A nanobody against a DinB superfamily protein

The surface covered by this nanobody lay mostly on the helices of its target, a DinB superfamily protein from Planctomycetota. It was largely polar, a stretch of glutamines, aspartates and arginines broken by small nonpolar patches and bordered by loops from both ends of the chain. All structures and binding outcomes described here were computed from models of the complex, and none was measured.

Target sequence: MPIESTPNHNIRPQGDSAADAFIAESRQTLDSAQQKIVHCLDQLTEDDLQWRPFPSANSLQMIVLHLCGNVRQWIMHGVGEQPDVRNRPQEFAEQPRLAKAVLLAQLSQTIADADAVLREFDIQRLTEARNVQGFDANLLSVIYDSVSHFVGHTHQIVYITRLRLGDAYRFAWVPEGIDRAQGGE

Starting binder sequence: QVQLQESGGGLVQPGGSLRLSCAASGFTFNVYAMSWVRQAPGEGREWVSRINKYGDETYYADSVKGRFTIARDNVKNTLYLLMDSLKSDDTAVYYCARLNYYYRPNGAADYWGQGTQVTVSS

Predicted complex (target, then binder):
């Protein structure tokens, strides 16, 4: 039974600017996406993280490392002004197999670092120009694009997980109706 | 399977203190926000406190603000509620709850434990 869903008791006061709401939603979206990725990987074996449907496809390990690289470049470097240390080609190259715990720890650290940048972000800067990954944008677009990219790959991970597990896949919540029995995520 | 086990309740005099614990297992604790909820006899459930997955953003109901402290230990997978200056109105069963952000922006509790009784009386 949901207990926490009391009216008007979210963590943001009424009257926050649209810019404040954008940052809050961006942080929440990354949290939701991380929960989905962890839920998927917790059901998979170490071998499943390396599985590819065909040789040129990306494994789950590759996708997670790609997400970490994108967020560090777009959020930590683009928004947080930290050095750009991304090696994007390496994310898609053959790499040593990482244990699940190591991969999840890297994801967790990446999300924590991004959250810190977003939490401390001065919303007056949203329209500032930036060049990130060779693209000219403003900071609103940099945040929006990185978060949207993260969500896209998150659902790719969900789909691959379902391909591996079939009927053994456990949904994060149990829907009430039959029309949600096939997984409504 | 997700398990949440509360402990540390008991009988205490007004003005006293208690520390509640909630041991979590069966899921990756450090990616979930957590909450304490209480239910007094004959009453509905009342939200008490919430803490984010990192432990660095905390929120309290007005009725407990300044007296209760929520904390978590992500190494031990344990949630805490430190209750000071207890009043008779704090008498309730206290539940530890895991928050699921699939129901954004207001997270909803998707699992909670059996509860631990706190009784404040002279």
């Amino acid at each position: 039974m949901p207990i926490e869903s009391t009216p008007n008791h979210n963590i943001r006061p009424q009257g926050d600017s649209a810019a404040d709401a954008f940052i809050a939603e961006s942080r929440q979206t990354l949290d939701s996406a991380q929960q989905k990725i962890v839920h998927c990987l917790d059901q998979l074996t170490e071998d499943d993280l390396q599985w590819r449907p065909f040789p040129s496809a990306n494994s789950l390990q590759m996708i997670v490392l790609h997400l970490c690289g994108n967020v560090r470049q777009w959020i930590m470097h683009g928004v947080g002004e930290q050095p750009d240390v991304r090696n994007r080609p390496q994310e898609f190259a053959e790499q040593p197999r990482l244990a699940k715990a190591v991969l999840l720890a890297q994801l967790s650290q990446t999300i924590a670092d991004a959250d810190a940048v977003l939490r401390e972000f001065d919303i007056q800067r949203l329209t500032e120009a930036r060049n990130v990954q060779g693209f000219d944008a403003n900071l609103l677009s940099v945040i929006y694009d990185s978060v949207s990219h993260f969500v896209g790959h998150t659902h790719q991970i969900v789909y691959i997980t379902r391909l591996r597990l079939g009927d053994a896949y456990r949904f994060a919540w149990v829907p009430e109706g039959i029309d949600r029995a096939q997984g409504g995520e | 399977q997700v398990q949440l086990q509360e402990s540390g309740g008991g009988l205490v005099q007004p003005g006293g203190s208690l520390r509640l614990s909630c041991a979590a297992s069966g899921f990756t604790f450090n990616v979930y926000a957590m909450s304490w909820v209480r239910q007094a006899p004959g009453e509905g459930r009342e939200w008490v406190s919430r803490i984010n997955k990192y432990g660095d953003e905390t929120y309290y109901a007005d009725s407990v603000k300044g007296r209760f402290t929520i904390a978590r230990d992500n190494v031990k997978n344990t949630l805490y509620l430190l209750m000071d200056s207890l009043k008779s109105d704090d008498t309730a069963v206290y539940y530890c709850a895991r928050l699921n952000y699939y129901y954004r922006p207001n997270g909803a509790a998707d699992y909670w434990g059996q509860g631990t009784q706190v009784t404040v009386s002279s």

Residues were numbered sequentially along each chain, without an antibody numbering scheme. In the starting model, the binder's first recognition loop, CDR1, lay against target Gln34, Gln35, Val38 and Asp42. CDR2 formed salt bridges with target Arg27, Asp31 and Arg119, and CDR3 reached target Lys36 and Glu185. A script chose the mutations and applied them to the best design so far, called the baseline.

1. With Y54N, the binder was predicted to end up binding worse. Tyr54 in CDR2 had rested against target Ala112 and Asp115, whereas the asparagine design could not be placed reliably on the target. A short amide may have been unable to cover the surface that tyrosine reached, although there were no dependable new contacts to confirm this. The starting design remained the baseline.

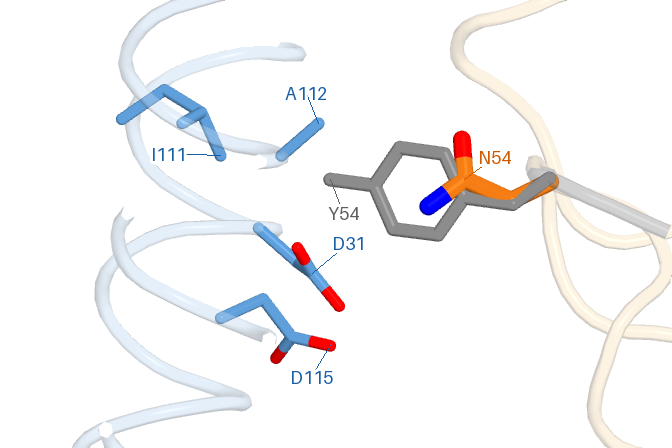
Y54N is shown with target Asp31, Ile111, Ala112 and Asp115, with the old side chain in gray, the new one in orange and the target's residues in blue. In every panel, a dashed line is a polar contact in that particular model; the description keeps to bonds found in a majority of the models.

2. The design carrying N100A+G107Q was computed to bind more strongly than the baseline. In CDR3, Asn100 had grazed target Gln35 and Ala172, and alanine kept only the light touch on Gln35. Binder position 107 exchanged a marginal contact with target Ser5 for one with Asn8. The clearer change was at binder Tyr101, which gained packing and a backbone hydrogen bond with target Ser32. A smaller neighbor may have let the tyrosine settle against the helix, but neither mutation was tested alone. Both were carried forward.

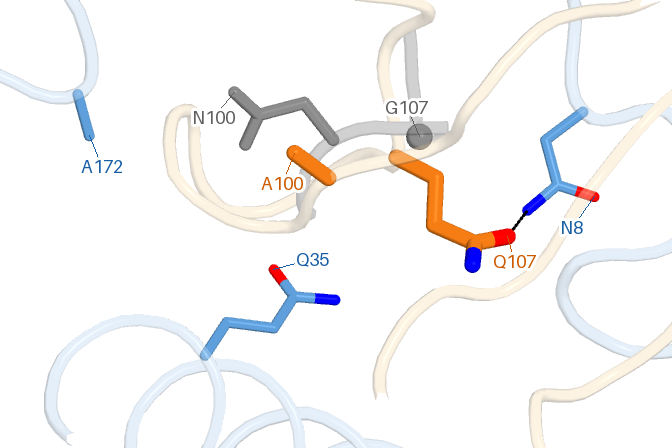
N100A+G107Q is shown with target Asn8, Gln35 and Ala172.

3. When the binder took on Y32R+Y54T, the predicted result was a large loss of binding. Tyr32 in CDR1 had lain against target Gln35, and binder Tyr54 against target Ala112 and Asp115. With both replaced, no trustworthy arrangement of the complex emerged. Neither a flexible arginine nor a small threonine reproduces a tyrosine ring, so two loops may have lost support together. The baseline was kept.

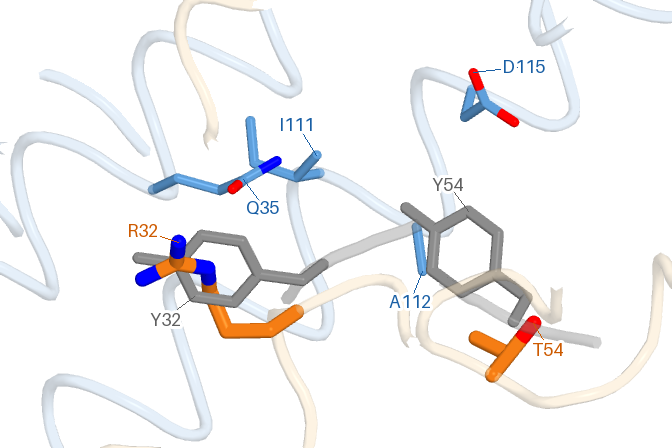
Y32R+Y54T is shown with target Gln35, Ile111, Ala112 and Asp115.

4. With Y111R present, the binder's hold on the target was expected to stay about the same. Tyr111 in CDR3 had made no lasting contact, and arginine only brushed target Ile3 and Ala172. Binder Tyr101 lost its backbone hydrogen bond to target Ser32, with no evident net cost. Position 111 appeared to be peripheral, and the mutation was not adopted.

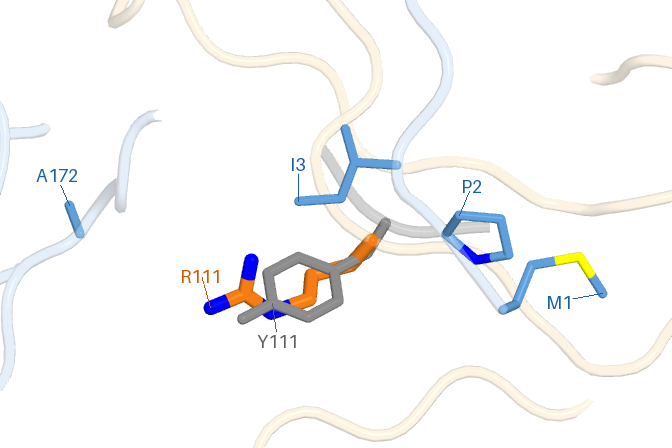
Y111R is shown with target Met1, Pro2, Ile3 and Ala172.

5. As for E57W+Y103V+A109I, the modelled binder ended up binding far worse. Glu57 in CDR2 had formed salt bridges with target Arg27 and Arg119. In CDR3, Tyr103 had leaned on target Trp173, while Ala109 had skimmed target Ile3 and Thr6. The new design had no well-defined position on the target. Removing a carboxylate from beside two arginines was a plausible cause, but its effect could not be separated from the lost ring at 103 or the added bulk at 109. All three mutations were discarded.

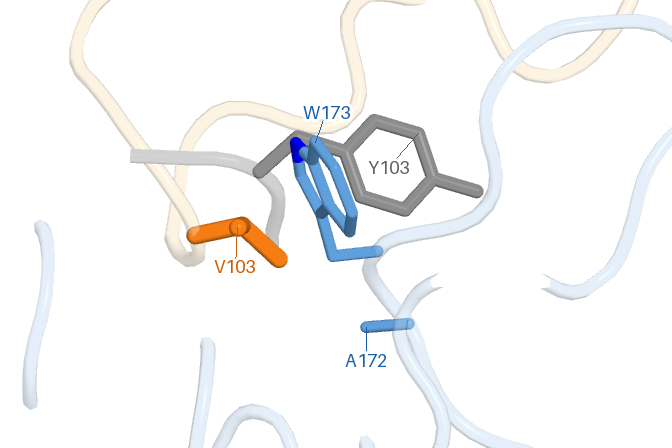
Y103V is shown with target Ala172 and Trp173, the old binder laid onto the new pose.

6. On evaluation, Y54F+R104K+A109K was predicted to bind far more weakly than the baseline. Binder Tyr54 had covered target Ala112 and Asp115, and binder Ala109 had lightly met target Ile3 and Thr6. Arg104 in CDR3 had made a salt bridge to target Glu25 and a hydrogen bond to Thr29. The mutant's placement was too uncertain to assign contacts. Two of the mutations were conservative, yet phenylalanine lacks tyrosine's hydroxyl and lysine lacks arginine's spread of hydrogen bond donors. Either difference, or the new charge at 109, could have mattered. The baseline stood.

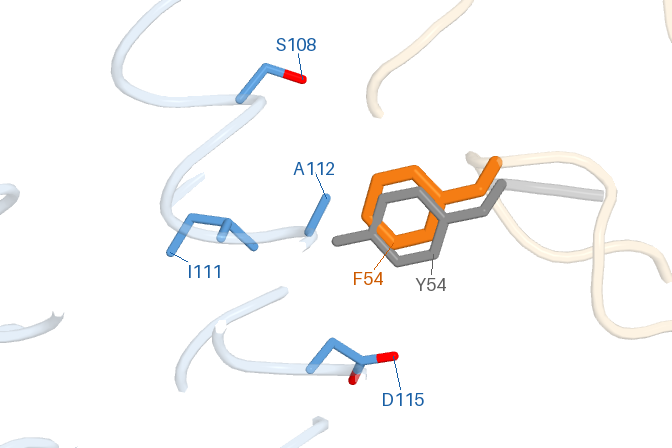
Y54F is shown with target Ser108, Ile111, Ala112 and Asp115.

7. Giving the binder N106R+D110P resulted in essentially no change in computed binding. In CDR3, position 106 lost its faint contact with target Ile11, and position 110 traded a slight touch on target Ile3 for one on Trp173. The binder shifted, so that its Val31 and Lys53 gained packing against target Gln35 and Asp31, respectively, and its Arg98 bonded to the backbone of target Ala172. In exchange, binder Tyr54 left target Asp115, binder Tyr102 left target Ala172, and binder Tyr101 lost its backbone hydrogen bond to target Gln35. Gains and losses apparently cancelled, and the baseline was retained.

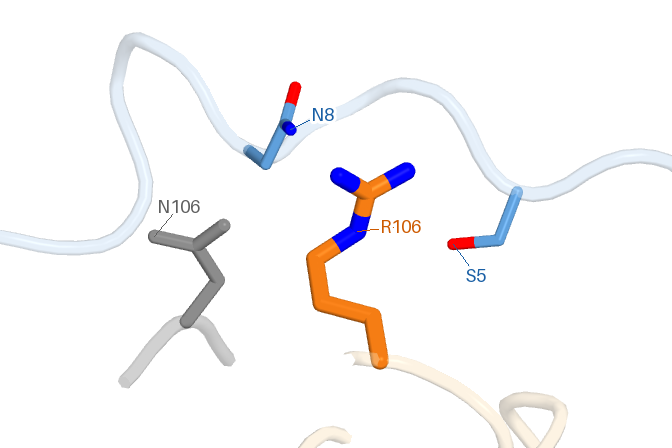
N106R is shown with target Ser5 and Asn8, the old binder laid onto the new pose.

8. Once Y102N was present, the binder's hold was predicted to tighten. Tyr102 in CDR3 had contacted target Gln35, Lys36 and Ala172, whereas asparagine sat against Ala172 and Trp173. Next door, binder Tyr101 gained a hydrogen bond to target Asp31 and packing against Gln35, while giving up its backbone bond to Ser32. Binder Thr28 added a backbone hydrogen bond to target Asp42, and binder Tyr103 moved off target Trp173. The smaller residue probably helped by allowing its neighbors to fit the helix better. This design became the baseline.

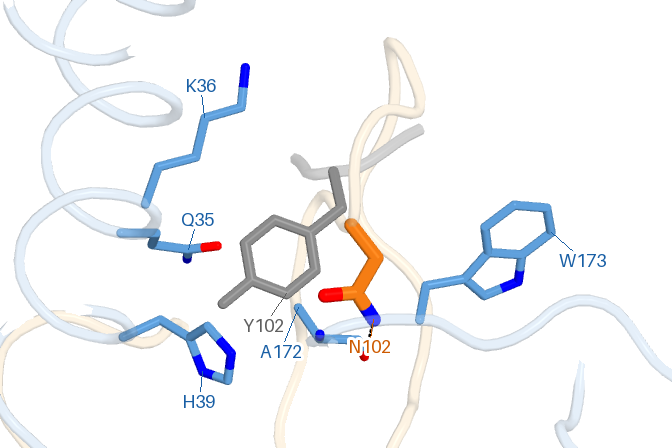
Y102N is shown with target Gln35, Lys36, His39, Ala172 and Trp173.

9. With V31I+Y101D+Y103F, the binder ended up with worse predicted binding. In CDR1, Ile31 kept the valine's contacts and added packing against target Gln35. Binder Tyr101 had spanned target Gln28, Asp31, Ser32 and Gln35; aspartate retained only Gln28 of these and formed a salt bridge with Arg180. The binder shifted, and its residue 103 moved from target Lys36 and Glu185 to Arg27, Gln28 and Asp31. Binder Ala100 and Asn102 gained hydrogen bonds, but Thr28 lost its backbone bond to target Asp42. The new contacts seemingly did not repay the loss of Tyr101's broad footprint, though no single mutation could be blamed. None was kept.

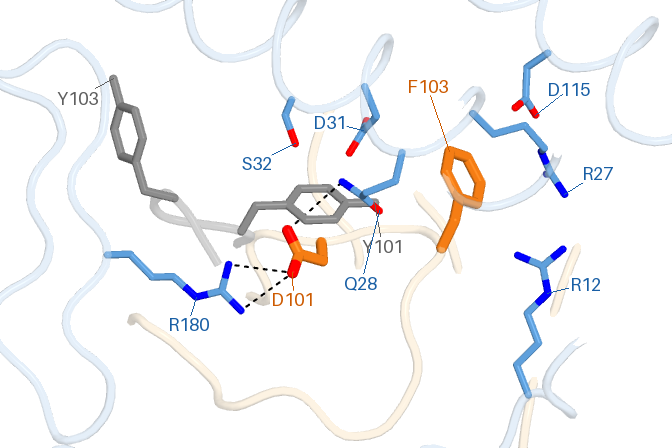
Y101D+Y103F is shown with target Arg27, Gln28, Asp31, Ser32 and Arg180, the old binder laid onto the new pose.

10. The K53T+Y103Q design was computed to bind far more weakly than the baseline. Lys53 in CDR2 had made a salt bridge with target Asp31 and a hydrogen bond with Gln34, and binder Tyr103 had rested on target Lys36 and Glu185. Modelling gave no dependable placement for the mutant. Threonine has neither the charge nor the reach of lysine, which offered a likely explanation, although the glutamine may also have contributed. The baseline was unchanged.

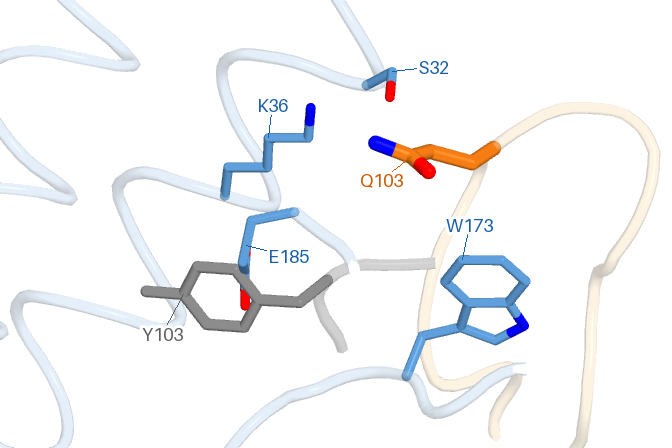
Y103Q is shown with target Ser32, Lys36, Trp173 and Glu185, the old binder laid onto the new pose.

11. When the binder took on Y103R+P105G+A108I, the result was a predicted improvement in binding. All three positions lay in CDR3. Arg103 lay against target Gly184, in place of the tyrosine's contacts with Lys36 and Glu185. Pro105 had scarcely reached target Gln28, but glycine made a backbone hydrogen bond to it, perhaps because removing the proline ring freed the main chain. Ala108 had lacked a steady partner, whereas the larger, nonpolar isoleucine met target Trp173. The contributions could not be separated, and all three mutations entered the baseline.

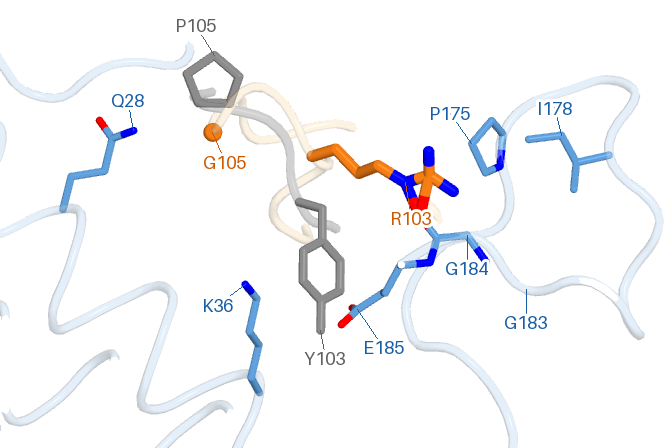
Y103R+P105G is shown with target Gln28, Lys36, Gly183, Gly184 and Glu185.

12. With Y101N present, the binder's hold was expected to loosen. Tyr101 in CDR3 had packed across target Gln28, Asp31, Ser32 and Gln35. Asparagine hydrogen-bonded to the first three and kept the backbone bond to Gln35, but packed only against Ser32. Elsewhere, binder Tyr54 regained target Asp115 and binder Arg103 lost target Gly184. This single mutation suggested that the ring's coverage was worth more than additional hydrogen bonds, which on a polar surface must compete with water. Tyr101 was retained.

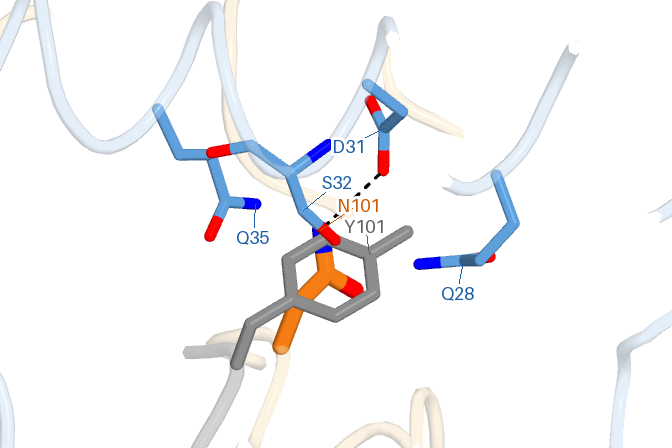
Y101N is shown with target Gln28, Asp31, Ser32 and Gln35.

13. As for D56P+G105D+N106P, the binder was predicted to bind far worse. Asp56 in CDR2 had formed a salt bridge with target Arg119. In CDR3, Gly105 had made its backbone bond to target Gln28, and Asn106 had grazed target Asn10. No convincing complex was obtained with the new residues. The lost charge, two conformationally restrictive prolines and a side chain in place of glycine were all possible causes. The design was set aside.

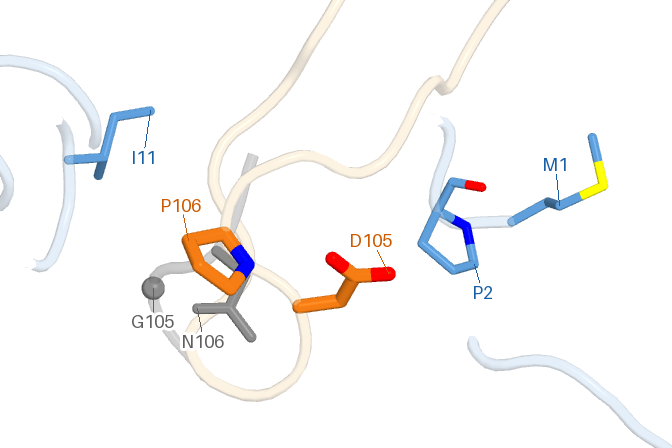
G105D+N106P is shown with target Met1, Pro2 and Ile11, the old binder laid onto the new pose.

14. On evaluation, V31S+Y32T+N106Y was computed to bind far more weakly than the baseline. Val31 in CDR1 had packed against target Gln34 and Val38 and made a backbone hydrogen bond to Gln35; serine kept only Val38. Binder Thr32 only just reached target Gln35, on which the tyrosine had rested. In CDR3, Tyr106 firmed up the contact with target Asn10, Leu99 gained a backbone bond to target Gln35, and Arg103 met target Trp173. These additions apparently could not make up for the thinner CDR1 packing, and the baseline stayed.

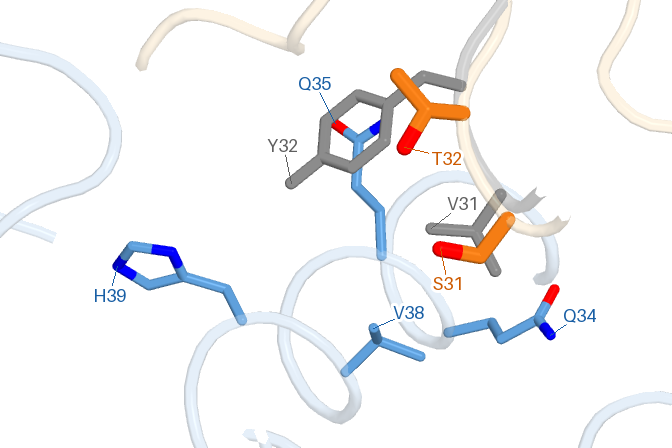
V31S+Y32T is shown with target Gln34, Gln35, Val38 and His39.

15. Giving the binder K53N+E57Q resulted in a large predicted loss of binding. In CDR2, Lys53's salt bridge to target Asp31 and hydrogen bond to Gln34 were reduced to a hydrogen bond with Asp31. Binder Glu57's salt bridges to target Arg27 and Arg119 gave way to a glancing contact with Arg27, and binder Arg103 lost target Gly184. Both replacements were polar but neutral, which suggested that charge mattered at one or both positions. Neither was adopted.

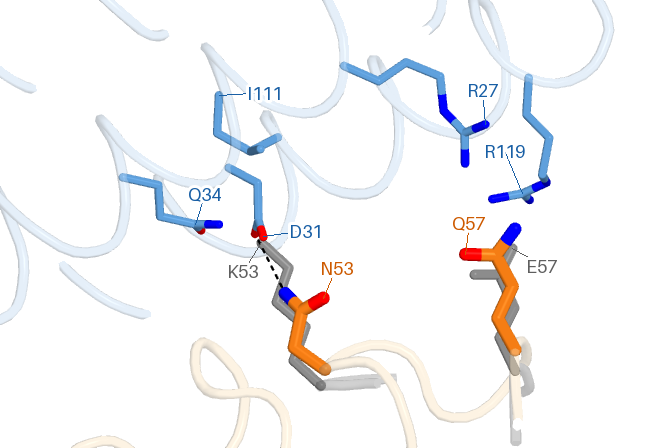
K53N+E57Q is shown with target Arg27, Asp31, Gln34, Ile111 and Arg119.

The best design overall was design 11, which carried N100A+Y102N+Y103R+P105G+G107Q+A108I, all in CDR3. It was predicted to bind far better than the starting nanobody, and its interface was modelled with moderate confidence.

Final binder sequence: QVQLQESGGGLVQPGGSLRLSCAASGFTFNVYAMSWVRQAPGEGREWVSRINKYGDETYYADSVKGRFTIARDNVKNTLYLLMDSLKSDDTAVYYCARLAYNRRGNQIADYWGQGTQVTVSS

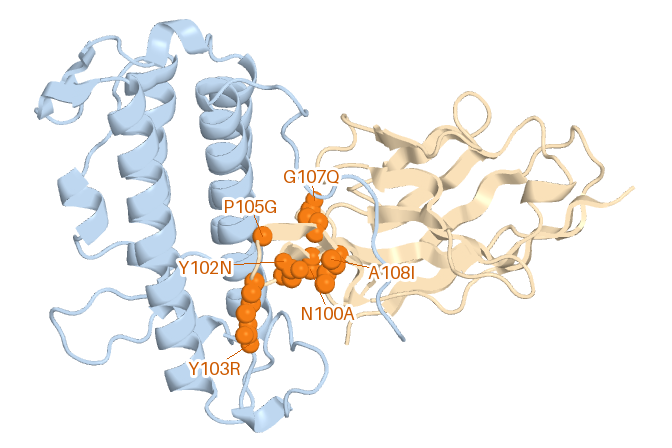
The whole final complex is shown with the target in pale blue, the binder in pale orange and the side chains that differ from the start as orange spheres.

The predictions favored a binder whose CDR2 complemented the target's charges, with Lys53 facing target Asp31, Asp56 facing target Arg119, and Glu57 facing target Arg27 and Arg119. They also favored packing along the helices, through binder Val31 and Tyr32 around target Gln35, binder Tyr54 on target Ala112, and binder Tyr101 across the stretch from target Gln28 to Gln35. Of these, only Tyr54 and Tyr101 were tested by single mutations, so the case for the others rested on combined changes.

Around Tyr101, the preferred CDR3 had smaller residues at 100 and 102, glycine at 105 and a nonpolar side chain at 108 that reached target Trp173, though only the gain from Asn102 was isolated. The changes to avoid, according to the predictions, were neutralizing the CDR2 charges, shrinking the CDR1 side chains, and exchanging Tyr54 or Tyr101 for small polar residues, even where these offered new hydrogen bonds.